Designing a nanobody against a bacterial DNA polymerase beta domain protein

The nanobody covers a patch of beta strands, flanking helices and a loop on its target, a bacterial DNA polymerase beta domain protein region. This surface mixes hydrophobic side chains with positively charged ones. All structures and binding changes here are computed from models of the interface, not measured.

Target sequence: MAVEQATIFKTPGADDPALAEIVRRLVEAYQPERIYLFGSVARGDAGAHSDYDLLVVVPDDAPLERRRSKLAYEALRGTGTAADVLVCTRSYFEDRRLLKASLPGTVQREGRLLHGA

Starting nanobody: QVQLQESGGGLVQAGGSLRLSCAASGRTSSINAMGWFRKAPGKEREFVAAIDWGDGDTYYADSVKGRFAFSRDNAKNTVYLQMNSLKPEDTAVYYCVARPIYTRSFSNELYYDYWGQGTQVTVSS

The two are predicted to dock like this:
Amino acid sequence: MAVEQATIFKTPGADDPALAEIVRRLVEAYQPERIYLFGSVARGDAGAHSDYDLLVVVPDDAPLERRRSKLAYEALRGTGTAADVLVCTRSYFEDRRLLKASLPGTVQREGRLLHGA
Amino acid sequence: QVQLQESGGGLVQAGGSLRLSCAASGRTSSINAMGWFRKAPGKEREFVAAIDWGDGDTYYADSVKGRFAFSRDNAKNTVYLQMNSLKPEDTAVYYCVARPIYTRSFSNELYYDYWGQGTQVTVSS
């Protein structure tokens, strides 16, 4: 009787080495308060080659260079993984997280927290 | 809060030109991109053009590339859309937009928090 291989459920950051590396690099680059996964991968309806959608939440007093989306492009160079990285301040996120037709509201409803508290 | 005021719309014959303006006021230091969307009757809103506030790079929908030119006047917190070689298909209400978030995606209307009232552009054949 053959032993069936156990099916390991993929979770954001833990069972996805590509995502874990992306998070590690974004933490180094942005020193963020939080990183959320959202979009089709967070909802669980992504195809095998879907992009990661990530929201990086930085402190309101973060220096401008640590708030620019270009920093994500530089930080993720060479990973070979398609990631769409959005950056906002803490106050932007908190002011909008209950608004249904907003990016923070979408992330609050459908997102998964990958870094921070 | 940011307020956006469009101007420069009107009626023009096909092949003509118009220049739209959008002046931003209020907490304008929070703006990281500005742009234009348009809405024609019976169609969904569509992206037209945007400018990254930090580096000044411009982005265009394929349907307007080479005909429209986006520029800004830093001293007046104002952006301009020069629309040349206008076609009847360009007829729409044009909305100035602005956002405080940082992203490389300029065409997703969900990412723009601030919207003007719109200005009508009508291109007659």

Numbering is sequential along each chain, not by an antibody scheme. Mutations are always in the binder, and each variant is built from and compared with the running best, initially the starting nanobody.

What do T103K and R104M do in CDR3, where T103 rests on target L86 and R104 on target Y73?

Result: Predicted binding is much weaker, and the nanobody cannot be placed reliably. A charge beside hydrophobic target L86 may be costly, but the mutations cannot be judged separately.

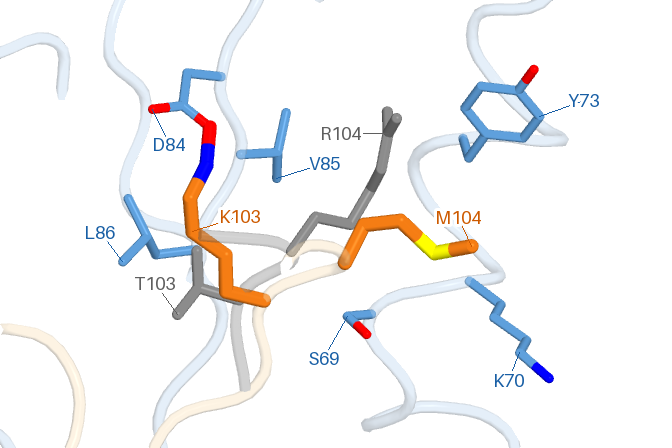
T103K and R104M near target Y73 and L86, with old side chains gray, new ones orange and target residues blue. Only one of the repeated predictions is pictured each time, with dashes for its possible hydrogen bonds; a bond that most other predictions lack is treated as absent in the text.

Binder D113, in CDR3, lies against target Y92, hydrogen-bonds to it and forms a salt bridge with target R96. What does D113E do?

Result: Predicted binding is weaker, with an uncertain pose. Glutamate keeps the charge but adds a carbon, so reach probably matters here.

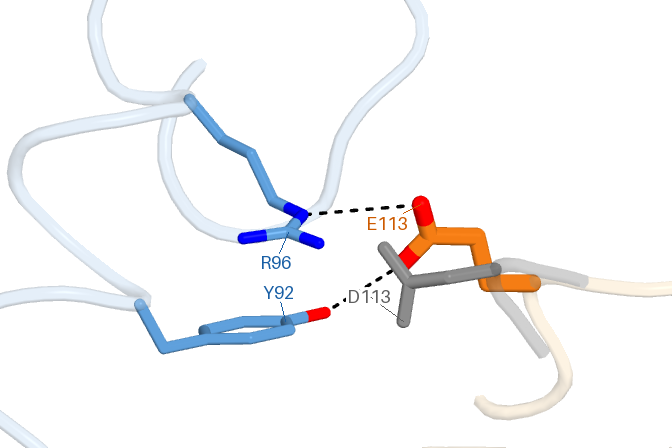
D113E beside target Y92 and R96.

What about P100L with D113T, two CDR3 positions that touch target Y92?

Result: The pair weakens predicted binding and leaves the contacts unresolved. Threonine cannot form a salt bridge with target R96, which may explain part of the loss.

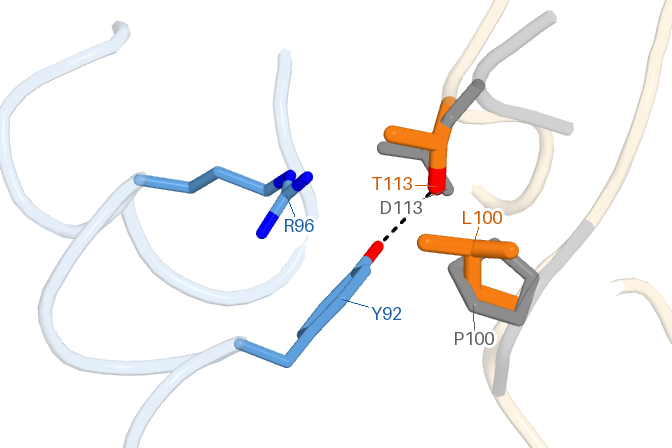
D113T and P100L with target Y92 and R96.

Binder Y102, in CDR3, nestles against target L64, R67, R68 and V87, with a backbone-to-backbone hydrogen bond to V87. How does Y102Q fare with D113M?

Result: Binding is predicted to be far weaker, and no dependable pose emerges. Losing the broad ring, the acid facing target R96, or both could be responsible.

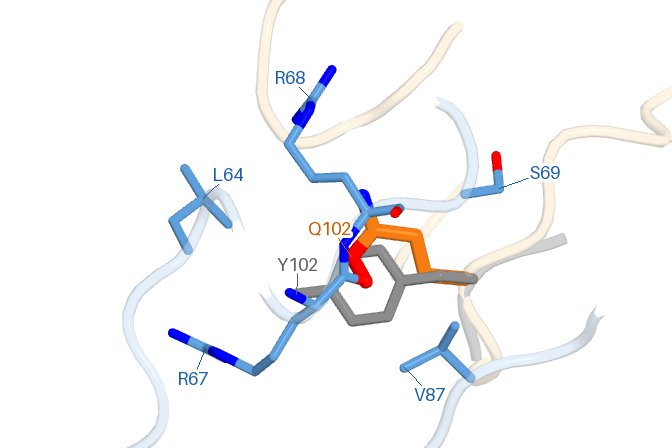
Y102Q among target L64, R67, R68 and V87.

What if I31T changes a CDR1 residue with no steady contact, while R104T replaces the arginine against target Y73?

Result: Modelled binding is weaker and the placement unclear. Threonine may be too short to reach target Y73, though I31T could also contribute.

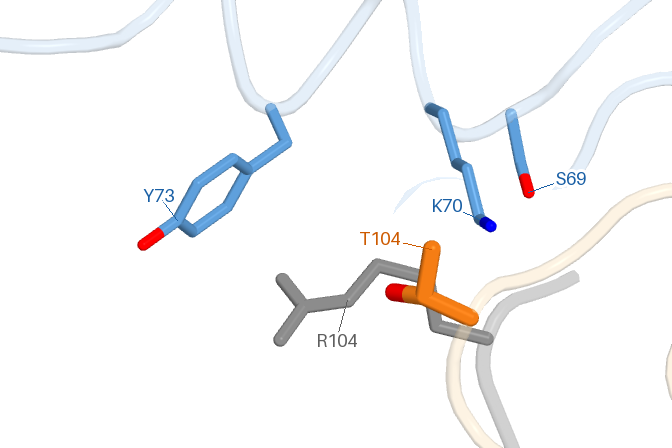
R104T near target S69, K70 and Y73.

Binder D55, in CDR2, forms a salt bridge with target K70. What comes of D55E together with T103I, next to target L86?

Result: Predicted binding becomes much weaker. Both mutations look chemically reasonable, and without a trustworthy pose the contacts offer no explanation.

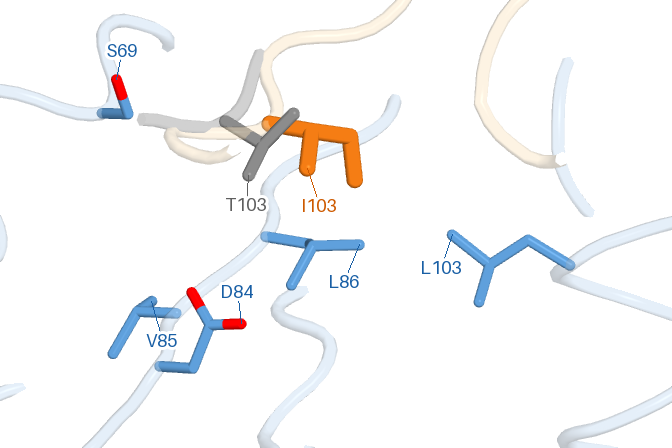
T103I, laid onto the earlier design's pose, near target D84, V85 and L86.

How do Y102F and D113N affect the ring beside target V87 and the acid paired with target R96?

Result: They make predicted binding far weaker, with no settled arrangement. Shapes are nearly preserved, suggesting that the lost hydroxyl, the lost charge or both matter.

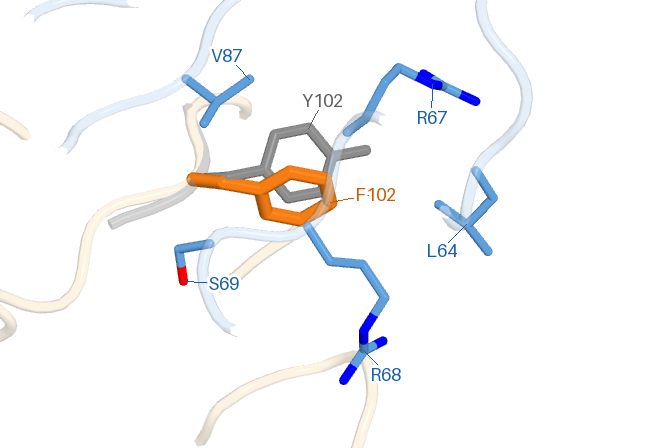
Y102F, overlaid on the earlier design's pose, with target R67, R68 and V87.

Binder G54, in CDR2, has no steady contact, while P100 leans on target Y92. What happens with G54D and P100E?

Result: Predicted binding is much stronger, and this variant becomes the running best. Binder D54 meets target R68 in a salt bridge, while binder E100 keeps the contact with target Y92 and pairs with target R96. Matching acids to arginines probably helps, though each mutation's share is unknown.

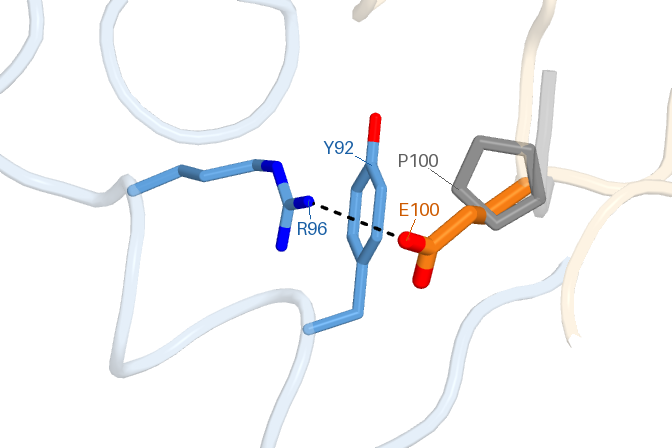
P100E beside target Y92 and R96.

What does E100I do to that contact with target Y92 and R96?

Result: Much weaker binding is predicted. Isoleucine still touches target Y92, but the salt bridge is gone. This single mutation suggests that the charge supplies something packing alone does not.

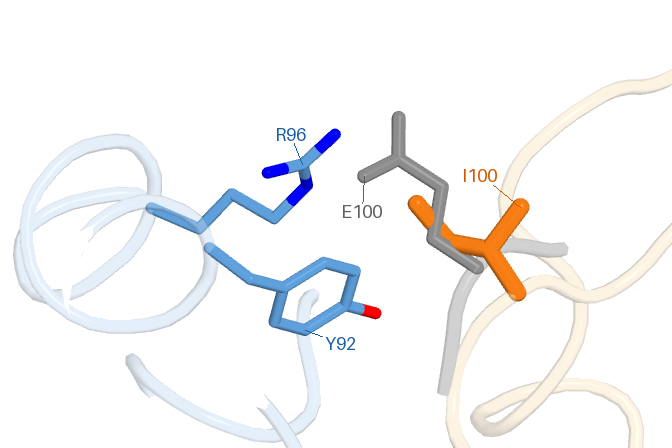
E100I beside target Y92 and R96.

In CDR3, binder I101 now contacts target L86, Y92 and L103, and binder Y102 contacts target R67, R68 and V87. What follows from I101W and Y102D?

Result: Predicted binding is far weaker, with no reliable pose. Tryptophan may crowd the hydrophobic patch, and aspartate may be a poor substitute for a ring even near arginines.

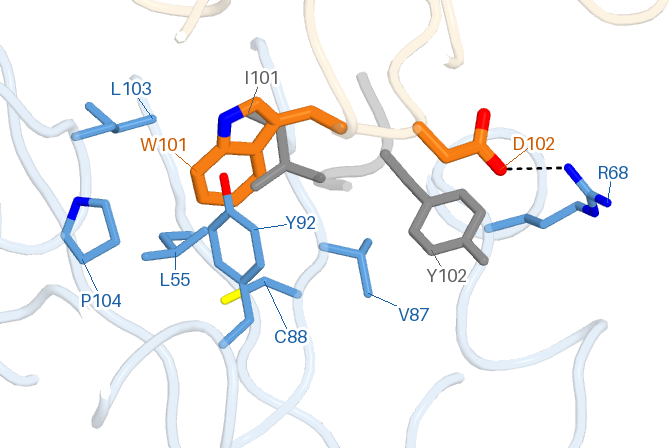
I101W and Y102D among target R68, V87, C88, Y92 and L103.

What if E100P restores proline opposite target Y92 and R96, while R104L replaces the arginine on target Y73?

Result: The variant has weaker predicted binding. Proline touches target Y92 without the salt bridge, and leucine lies against target S69 and K70 instead of Y73. Either loss could matter.

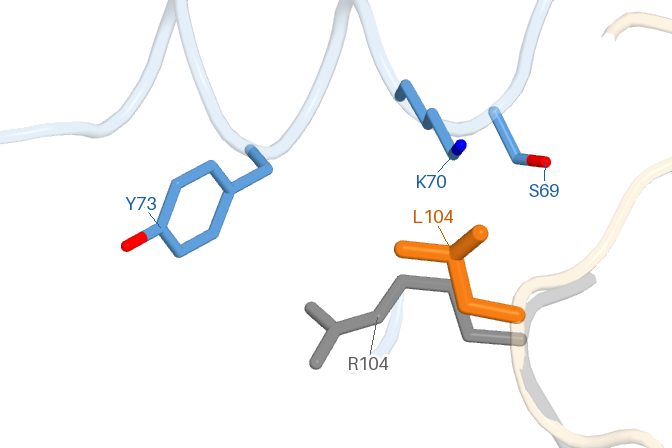
R104L near target S69, K70 and Y73.

Binder L110, in CDR3, sits against target S102 and L103. How does L110D fare?

Result: Predicted binding is stronger, so L110D joins the running best. Aspartate makes no steady target contact, leaving the gain unexplained by direct interactions. Longer-range attraction to this positive surface is one possibility.

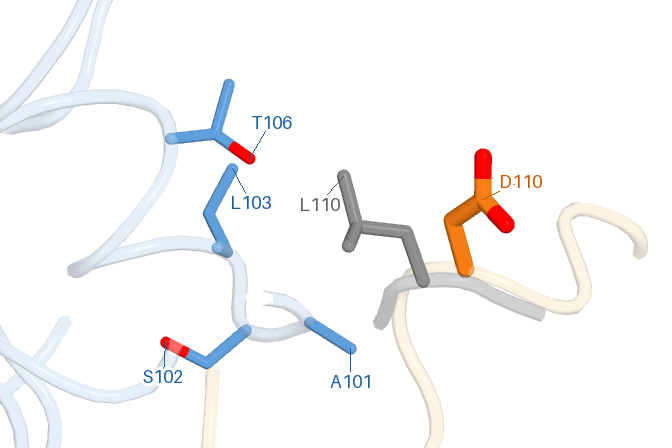
L110D near target A101, S102, L103 and T106.

Binder D55 currently has no steady partner, while D113 still engages target Y92 and R96. What do D55Y and D113Y bring?

Result: Computed binding is much weaker and the pose doubtful. Bulky neutral rings replace acids near a positive surface, plausibly costing both fit and attraction.

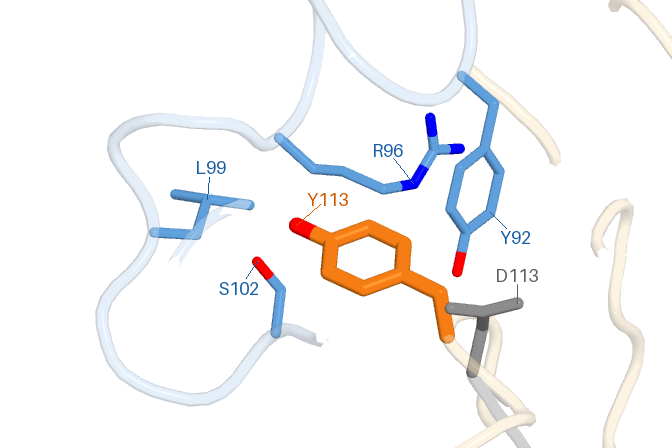
D113Y with target Y92, R96, L99 and S102.

Binder Y114, in CDR3, hydrogen-bonds to target R96. What happens when Y114V accompanies R104Y, at the contact with target Y73?

Result: Predicted binding comes out weaker. Valine loses the hydrogen bond, and binder Y104 only grazes target S69. Binder I101 gains contact with target C88, and binder T103 a backbone hydrogen bond with target S69, but these apparently do not compensate.

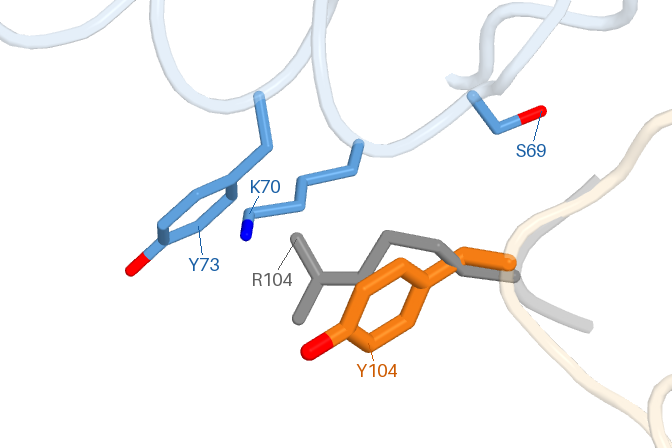
R104Y near target S69, K70 and Y73.

What about I101F, where isoleucine touches target L86 and Y92, combined with D113E opposite target R96?

Result: Binding is expected to be far weaker, and the interface is poorly defined. D113E was unfavorable alone in an earlier background, and a rigid ring at binder position 101 may add crowding.

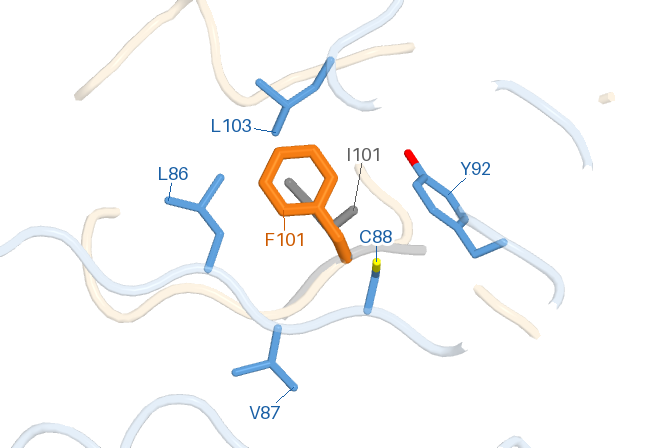
I101F among target L86, C88, Y92 and L103.

With L110D in place, how do E100P and R104L fare at the contacts with target Y92, R96 and Y73?

Result: This time predicted binding is much weaker. Again the salt bridge from binder position 100 disappears and leucine shifts to target S69 and K70, so L110D does not seem to make the old contacts dispensable.

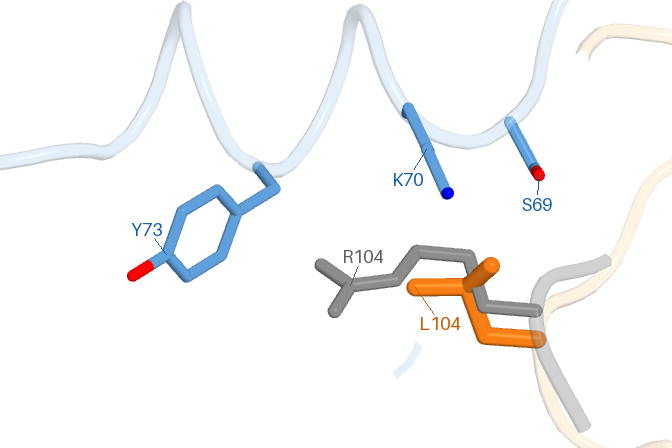
R104L with target S69, K70 and Y73.

Neither binder W53 in CDR2 nor E109 in CDR3 touches the target consistently. What do W53L and E109P do?

Result: Stronger binding is predicted, and both enter the running best. Neither new residue has a steady partner, so contacts do not explain the gain. A change in loop shape or stiffness is possible.

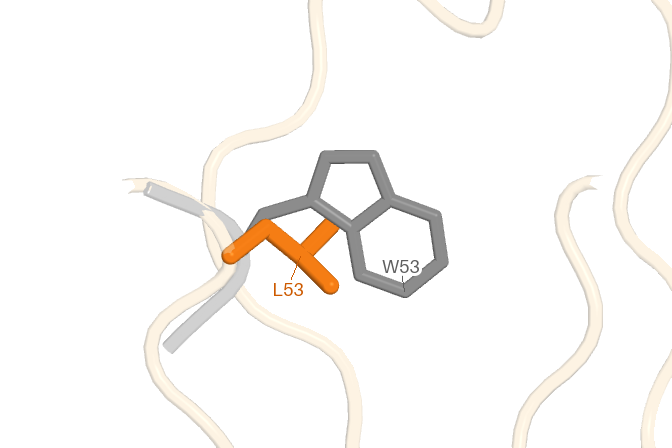
W53L, with no target residue close enough to be drawn.

The overall best carries W53L, G54D, P100E, E109P and L110D, and its predicted binding is much stronger than the starting nanobody's, with a confidently modelled interface.

Final nanobody: QVQLQESGGGLVQAGGSLRLSCAASGRTSSINAMGWFRKAPGKEREFVAAIDLDDGDTYYADSVKGRFAFSRDNAKNTVYLQMNSLKPEDTAVYYCVAREIYTRSFSNPDYYDYWGQGTQVTVSS

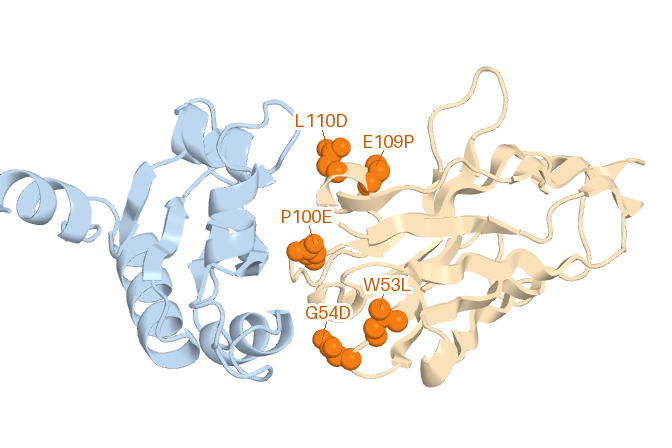
The whole final complex, with the target pale blue, the binder pale orange and side chains that differ from the start as orange spheres.

What does this target want from a binder? The predictions favor acids around a closely fitted CDR3 core. Binder E100 and D113 lie against target Y92 and pair with target R96, which also hydrogen-bonds to binder Y114. In CDR2, binder D52 and D55 pair with target R68, and D55 also with target K70. Binder D54 ends up against target L64, so the CDR2 pairings seem less fixed.

In the core, the predictions favor branched, hydrophobic I101 against target L86, C88, Y92 and L103, and aromatic Y102 against target R67, R68 and V87, its backbone bonded to that strand. Binder Y111 covers target L86, while the long binder R104 reaches target Y73 and the backbone of target A83.

They argue against removing the acid at binder position 100 or lengthening it at 113. Less certainly, since these mutations came in pairs, they disfavor neutral residues at 113, rings at 101, and the replacements tried for binder D55, Y102, T103, R104 and Y114.